Student: A proline sits in a loop of this binding site, beside strands rich in serine and threonine. The target is a DUF4232 domain-containing protein from Actinomyces.

Its sequence is: MKNGDLSKDQYGEVSLGETVNVVDGVSISLGQPRIEELTGGPGEVAGSGIVVPVTLTNSSGTEISLSGFTTSASYGEGDGTPANEVPSASKRVPAKLAAGESVSVDRAFVVPAEGRKNVKVVVDLGAAYHSAVFRGAMG

The starting binder is: GKEYIARVLYDGEIKKIRYWVMEDGTLYIKFPPSPDYTINGEVKIPVSSPDDKKEIKEKILEVLKKHGINIEKIEQ

This is the structural model for those sequences.
């Protein structure tokens, strides 16, 4: 049995154009990543990287909490190197997502050009949900 | 590096804390923001041994406590 936490919590890796149903009625997809020079704010790590639109869709019958929302990016083979997020270039999600609603937020990561041929983006909502794991070239 | 999940109970919900253990001894931790913090929960800290699960667990707890998160339970 492989790493039980990761194997147990996800449907495997999907490509960037796919949608992941992390439970019945809740799905996650990525928009087209953009290459940007990320200047950042005070105390932030700046650099060339990617901006990834993340869309959360709640087609369940109930409001859900987004208090467990995280995004992470890593580049290179396998689990790779984790990429720093640039908070001033990233948008905060709302605290909750109403039944029938969607939200899209940009998430910005410093990824050197040579790392963009193999980027993994993971979106987590919490332990009640499978992880949404996207892998592909992002620039 | 190697990527892992810790499950942490706080604010009445079990959150996923995603972390990487790097060969150079760096622990990179990504965690959800709380209402009292910025939108980014991201910390890099050293560990003595990349294979010491007890130390890693203790360091994750220290990071969360330092950011004002009251941990009720942690599972890895």
């Amino acid at each position: 049995m492989k790493n039980g936490d990761l194997s147990k919590d996800q449907y495997g890796e999907v490509s960037l154009g796919e949608t992941v149903n992390v439970v019945d009625g809740v799905s996650i997809s990525l928009g087209q990543p953009r290459i940007e020079e990320l200047t950042g704010g005070p105390g932030e790590v700046a650099g060339s990287g990617i901006v990834v639109p993340v869309t959360l869709t709640n087609s369940s019958g109930t409001e859900i909490s987004l208090s467990g929302f995280t995004t992470s990016a890593s580049y290179g083979e396998g689990d790779g190197t984790p990429a720093n997020e640039v908070p001033s270039a990233s948008k905060r999600v709302p605290a909750k997502l109403a039944a029938g609603e969607s939200v899209s937020v940009d998430r910005a990561f410093v990824v050197p050009a040579e790392g963009r041929k193999n980027v993994k983006v993971v979106v987590d909502l919490g332990a009640a949900y499978h992880s949404a794991v996207f892998r592909g070239a992002m620039g | 590096g190697k990527e892992y999940i810790a499950r942490v109970l706080y604010d009445g919900e079990i959150k996923k804390i995603r972390y990487w253990v790097m060969e150079d001894g760096t622990l990179y931790i990504k965690f959800p923001p709380s209402p009292d913090y910025t939108i980014n929960g991201e910390v890099k800290i050293p560990v003595s041994s990349p294979d010491d699960k007890k130390e890693i667990k203790e360091k994750i707890l220290e990071v969360l406590k330092k950011h004002g998160i009251n941990i009720e339970k942690i599972e890895q």

Tutor: Every structure and binding effect here is computed; nothing is measured. Each variant alters the reference, meaning the best binder so far.

Student: What does Y28F do, in the binder's third strand?

Tutor: It ranks better and becomes the reference. Tyr28 rests on target Pro82 and hydrogen-bonds to the backbone of Ala83. Phenylalanine gives up that bond but lies against both Pro82 and Asn84, suggesting that this loop suits a plain aromatic ring.

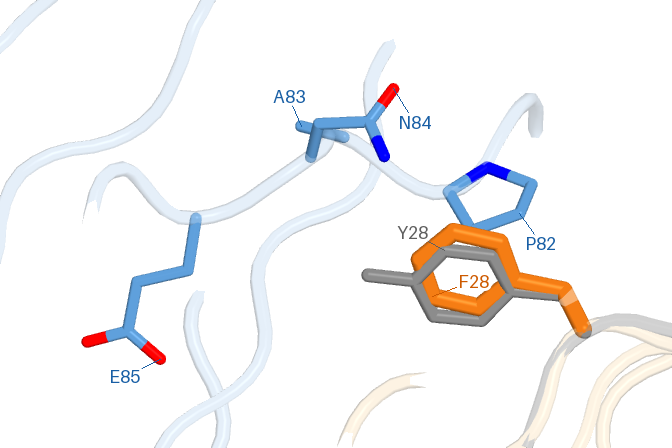
Y28F near target Pro82 to Glu85, with the old side chain gray, the new one orange and target residues blue. The close-ups each come from a single predicted structure, whose polar contacts are dashed; only those that persist from model to model count as bonds in the text.

Student: And Q76W, at the binder's end?

Tutor: The predicted effect is positive, so it is kept. Gln76 grazes target Lys2, whereas tryptophan finds no lasting partner. The contacts don't explain the gain.

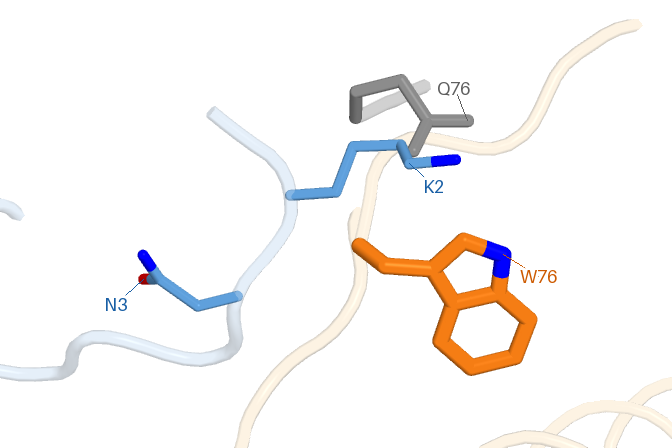
Q76W near target Lys2 and Asn3, with the old binder overlaid on the new pose.

Student: What about I14L/N40Q?

Tutor: Predicted binding is stronger, and both substitutions carry forward. In the second strand, Leu14 keeps isoleucine's packing and backbone hydrogen bond with target Ala127. Loop residue Asn40 leans on target Pro87; the longer glutamine instead reaches Thr70, Thr71 and Glu85, hydrogen-bonding to the last two. That network plausibly helps, though neither substitution is tested alone.

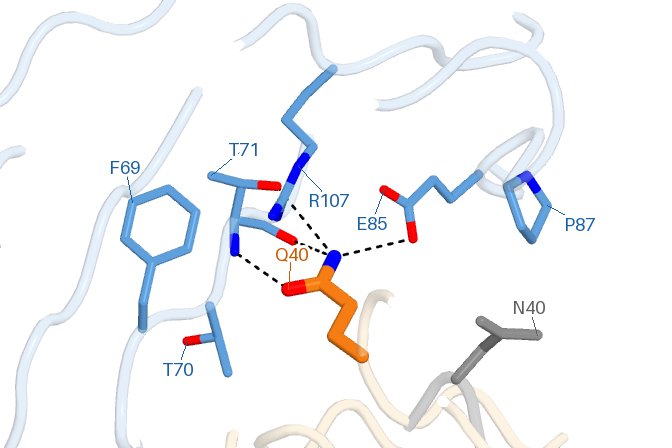
N40Q with target Thr70, Thr71, Glu85 and Pro87.

Student: How does R7K/E42D fare, with both charges preserved?

Tutor: It ranks worse. Lys7 meets target Ala127 as arginine does. In the fourth strand, Asp42 retains the hydrogen bond to target Glu85's backbone but loses glutamate's contact with Asn84, perhaps because it is too short.

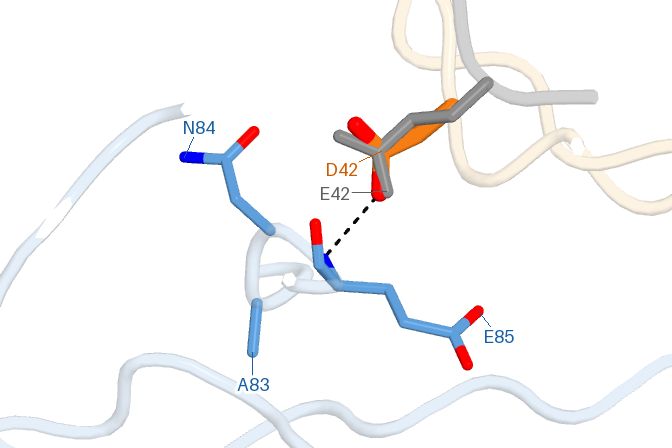
E42D beside target Ala83, Asn84 and Glu85.

Student: What happens with I56F, in the binder's helix?

Tutor: Computed binding goes down sharply. Neither side chain steadily touches the target, yet the pose shifts and binder Leu14 loses its backbone bond to target Ala127. The bulkier ring may disturb the binder's own packing.

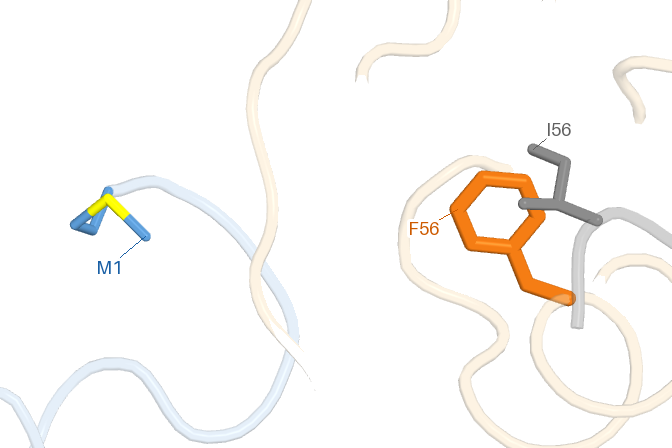
I56F, shown with target Met1.

Student: And W20M/Q40L?

Tutor: The pair is predicted to be very damaging. Trp20, in the second strand, covers target Ser72 and Pro82, while methionine meets Asp79 and Pro82. Leu40 cannot form glutamine's side-chain hydrogen bonds and only brushes target Asn84. The binder shifts, and either substitution could be responsible.

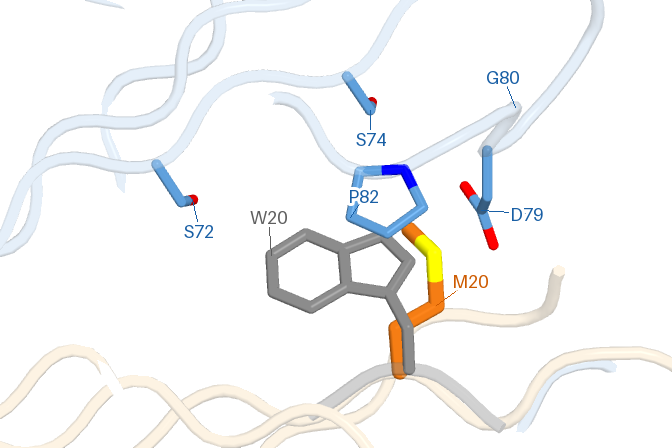
W20M among target Ser72, Ser74, Asp79 and Pro82.

Student: What comes of K2R/K44F, in the first and fourth strands?

Tutor: Predicted binding is weaker. Binder position 2 hardly reaches target Asp79 either way. Phe44 settles against target Asn84, which lysine only skims, but binder Phe28 loses its contact there. The two rings may compete for that surface.

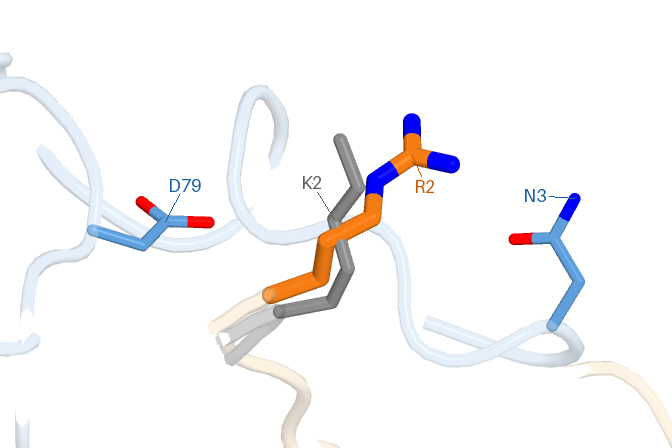
K2R near target Asn3 and Asp79.

Student: What about L14I/Y19K, both in the second strand?

Tutor: It ranks far worse, and no reliable binding arrangement emerges. Isoleucine at 14 contacts target Ala127 in earlier designs, so suspicion falls on Y19K. Tyr19 has no regular target partner and may support the binder's fold, but that is an inference.

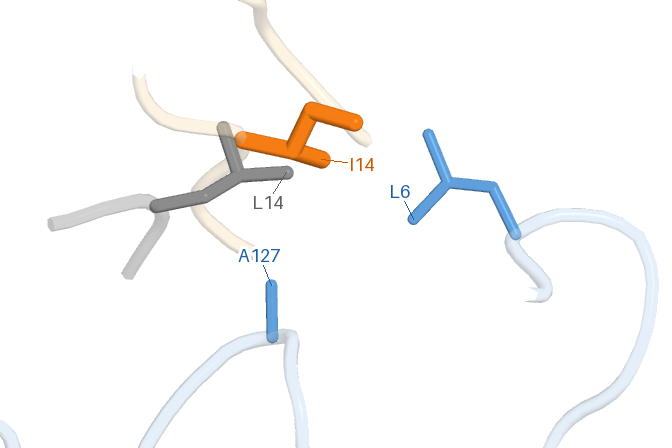
L14I with target Leu6 and Ala127.

Student: And T38I/K53Q?

Tutor: It is predicted to be tolerated, ranking about level, and the reference stays. In a binder loop, Ile38 lies against target Arg92, which threonine scarcely reaches. Helix position 53 stays out of the interface. The added contact brings no evident net benefit.

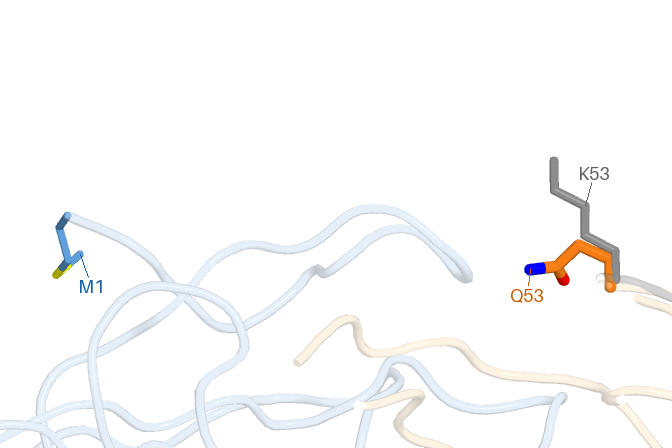
K53Q, shown with target Met1.

Student: How does K30H/E42D do?

Tutor: The predicted effect is strongly negative. Lys30, in the third strand, rests on target Ser72; histidine adds contacts with Thr71 and Glu85. However, Asp42 again loses target Asn84, and binder Trp20 leaves target Ser72. The histidine ring may crowd its neighbours, although its share of the loss is unknown.

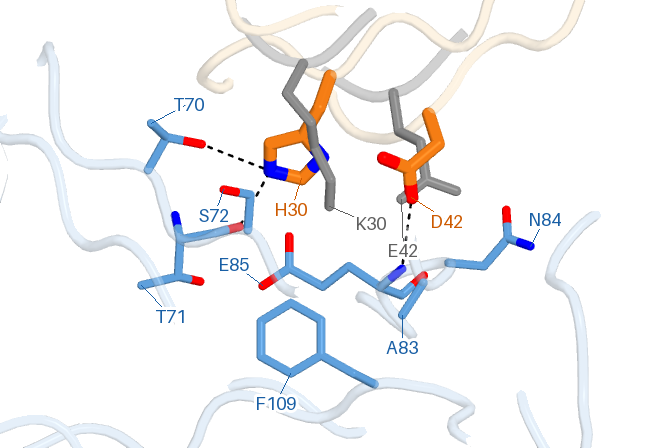
K30H/E42D with target Thr71, Ser72, Asn84 and Glu85.

Student: What does M22N do, in the second strand?

Tutor: Predicted binding is much weaker. Met22 lies across target Thr81 and Pro82, whereas asparagine just grazes the proline. A short polar side chain seems a poor cover for this patch of methyl and ring carbons.

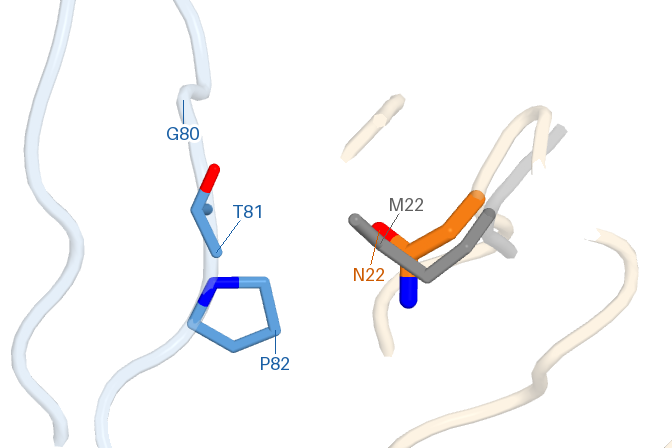
M22N beside target Gly80, Thr81 and Pro82.

Student: And R7W/P33M?

Tutor: Computed binding goes down. In the first strand, Trp7 trades arginine's contact with target Ala127 for Gly4. Met33 loses proline's faint contacts with target Ser67 and Phe69. Added bulk or a looser binder loop could account for it.

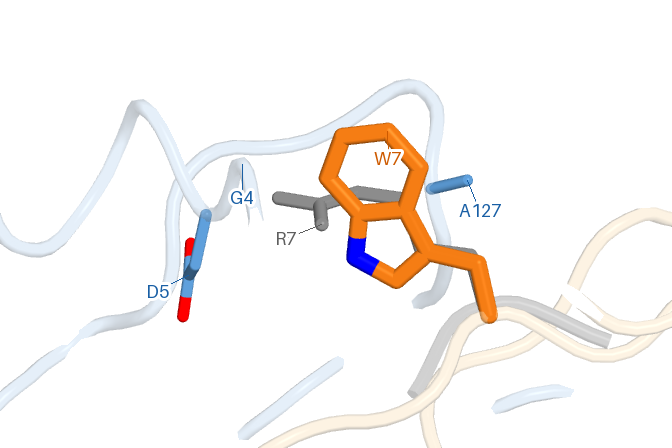
R7W with target Gly4, Asp5 and Ala127.

Student: What about R7A alone?

Tutor: The ranking is essentially unchanged, so the reference keeps arginine. Alanine only skims target Leu6 and Ala127, which suggests that arginine's packing against Ala127 contributes little.

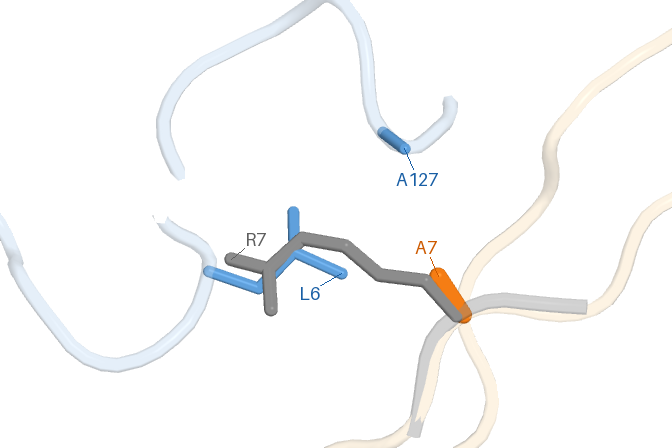
R7A near target Leu6 and Ala127.

Student: How does P32K fare, in a binder loop?

Tutor: It ranks far worse. Pro32 fits against target Gly68 and Thr70. Lysine keeps only Thr70 and brings a positive charge near target Arg107. Repulsion and lost loop rigidity are both plausible causes.

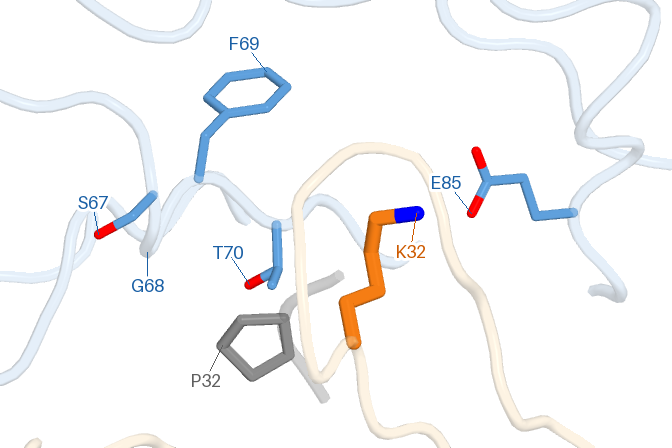
P32K beside target Gly68, Phe69 and Thr70.

Student: And R18I/P32A?

Tutor: Computed binding falls steeply. From the second strand, Arg18 lies on target Val122, forms a salt bridge with Asp124 and hydrogen-bonds to Ser131. Isoleucine can make neither polar interaction. Ala32 hardly reaches target Thr70, and the pose shifts. The two effects can't be separated.

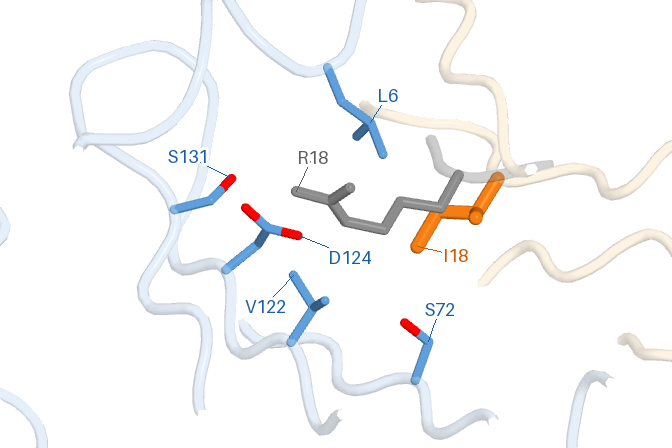
R18I among target Ser72, Val122, Asp124 and Ser131.

Student: What happens with F28L?

Tutor: It is predicted to be highly damaging. Leucine keeps target Pro82 but loses Asn84, and binder Met22 loses target Thr81. Hydrophobicity alone appears insufficient; a flat ring probably spans this loop better.

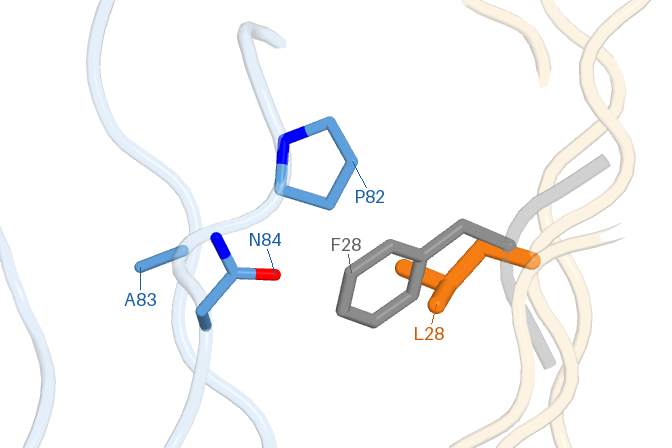
F28L with target Pro82, Ala83 and Asn84.

Student: And R18K/F28Y?

Tutor: Predicted binding is far weaker. Lys18 preserves the salt bridge to target Asp124 but exchanges Val122 and Ser131 for a hydrogen bond to Thr70. Tyr28 loses target Asn84. Tyrosine already ranks below phenylalanine there, so lysine's own cost is uncertain.

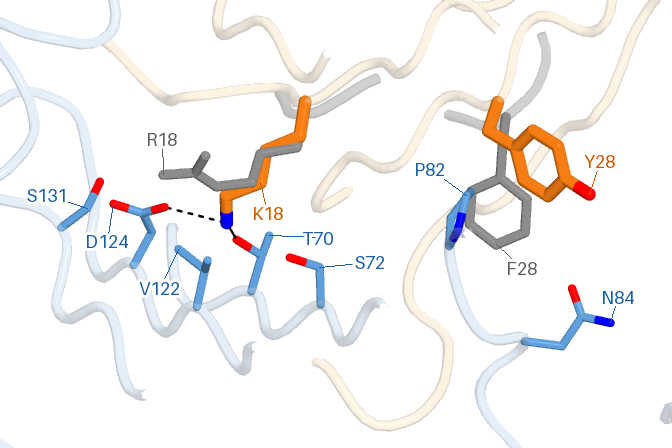
R18K/F28Y with target Thr70, Pro82, Asn84, Val122, Asp124 and Ser131.

Student: Which design is best overall?

Tutor: The one carrying I14L/Y28F/N40Q/Q76W. It ranks far better than the start, and its interface is confidently predicted.

Its sequence is: GKEYIARVLYDGELKKIRYWVMEDGTLFIKFPPSPDYTIQGEVKIPVSSPDDKKEIKEKILEVLKKHGINIEKIEW

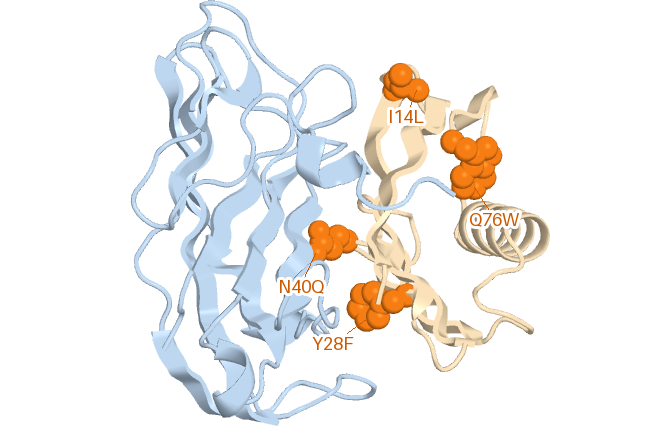
The final complex, with the target pale blue, the binder pale orange and side chains that differ from the start as orange spheres.

Student: So what does this target want from a binder?

Tutor: The predictions favor nonpolar cover around target Pro82, with phenylalanine at binder position 28 and methionine at 22, plus proline at 32 against target Gly68 and Thr70. Single substitutions support each of these.

Less directly, paired substitutions favor binder Trp20 over target Ser72 and Pro82, Arg18 at target Asp124 and Ser131, Gln40 bonding to target Thr71 and Glu85, and Glu42 reaching target Asn84. Binder position 14 supplies a backbone bond to target Ala127, while position 7 accepts alanine.

The predictions argue against shortening the main contact side chains, placing positive charge near target Arg107, or risking the binder's fold at positions such as Ile56. A new contact is a poor guide when neighbouring contacts are lost with it.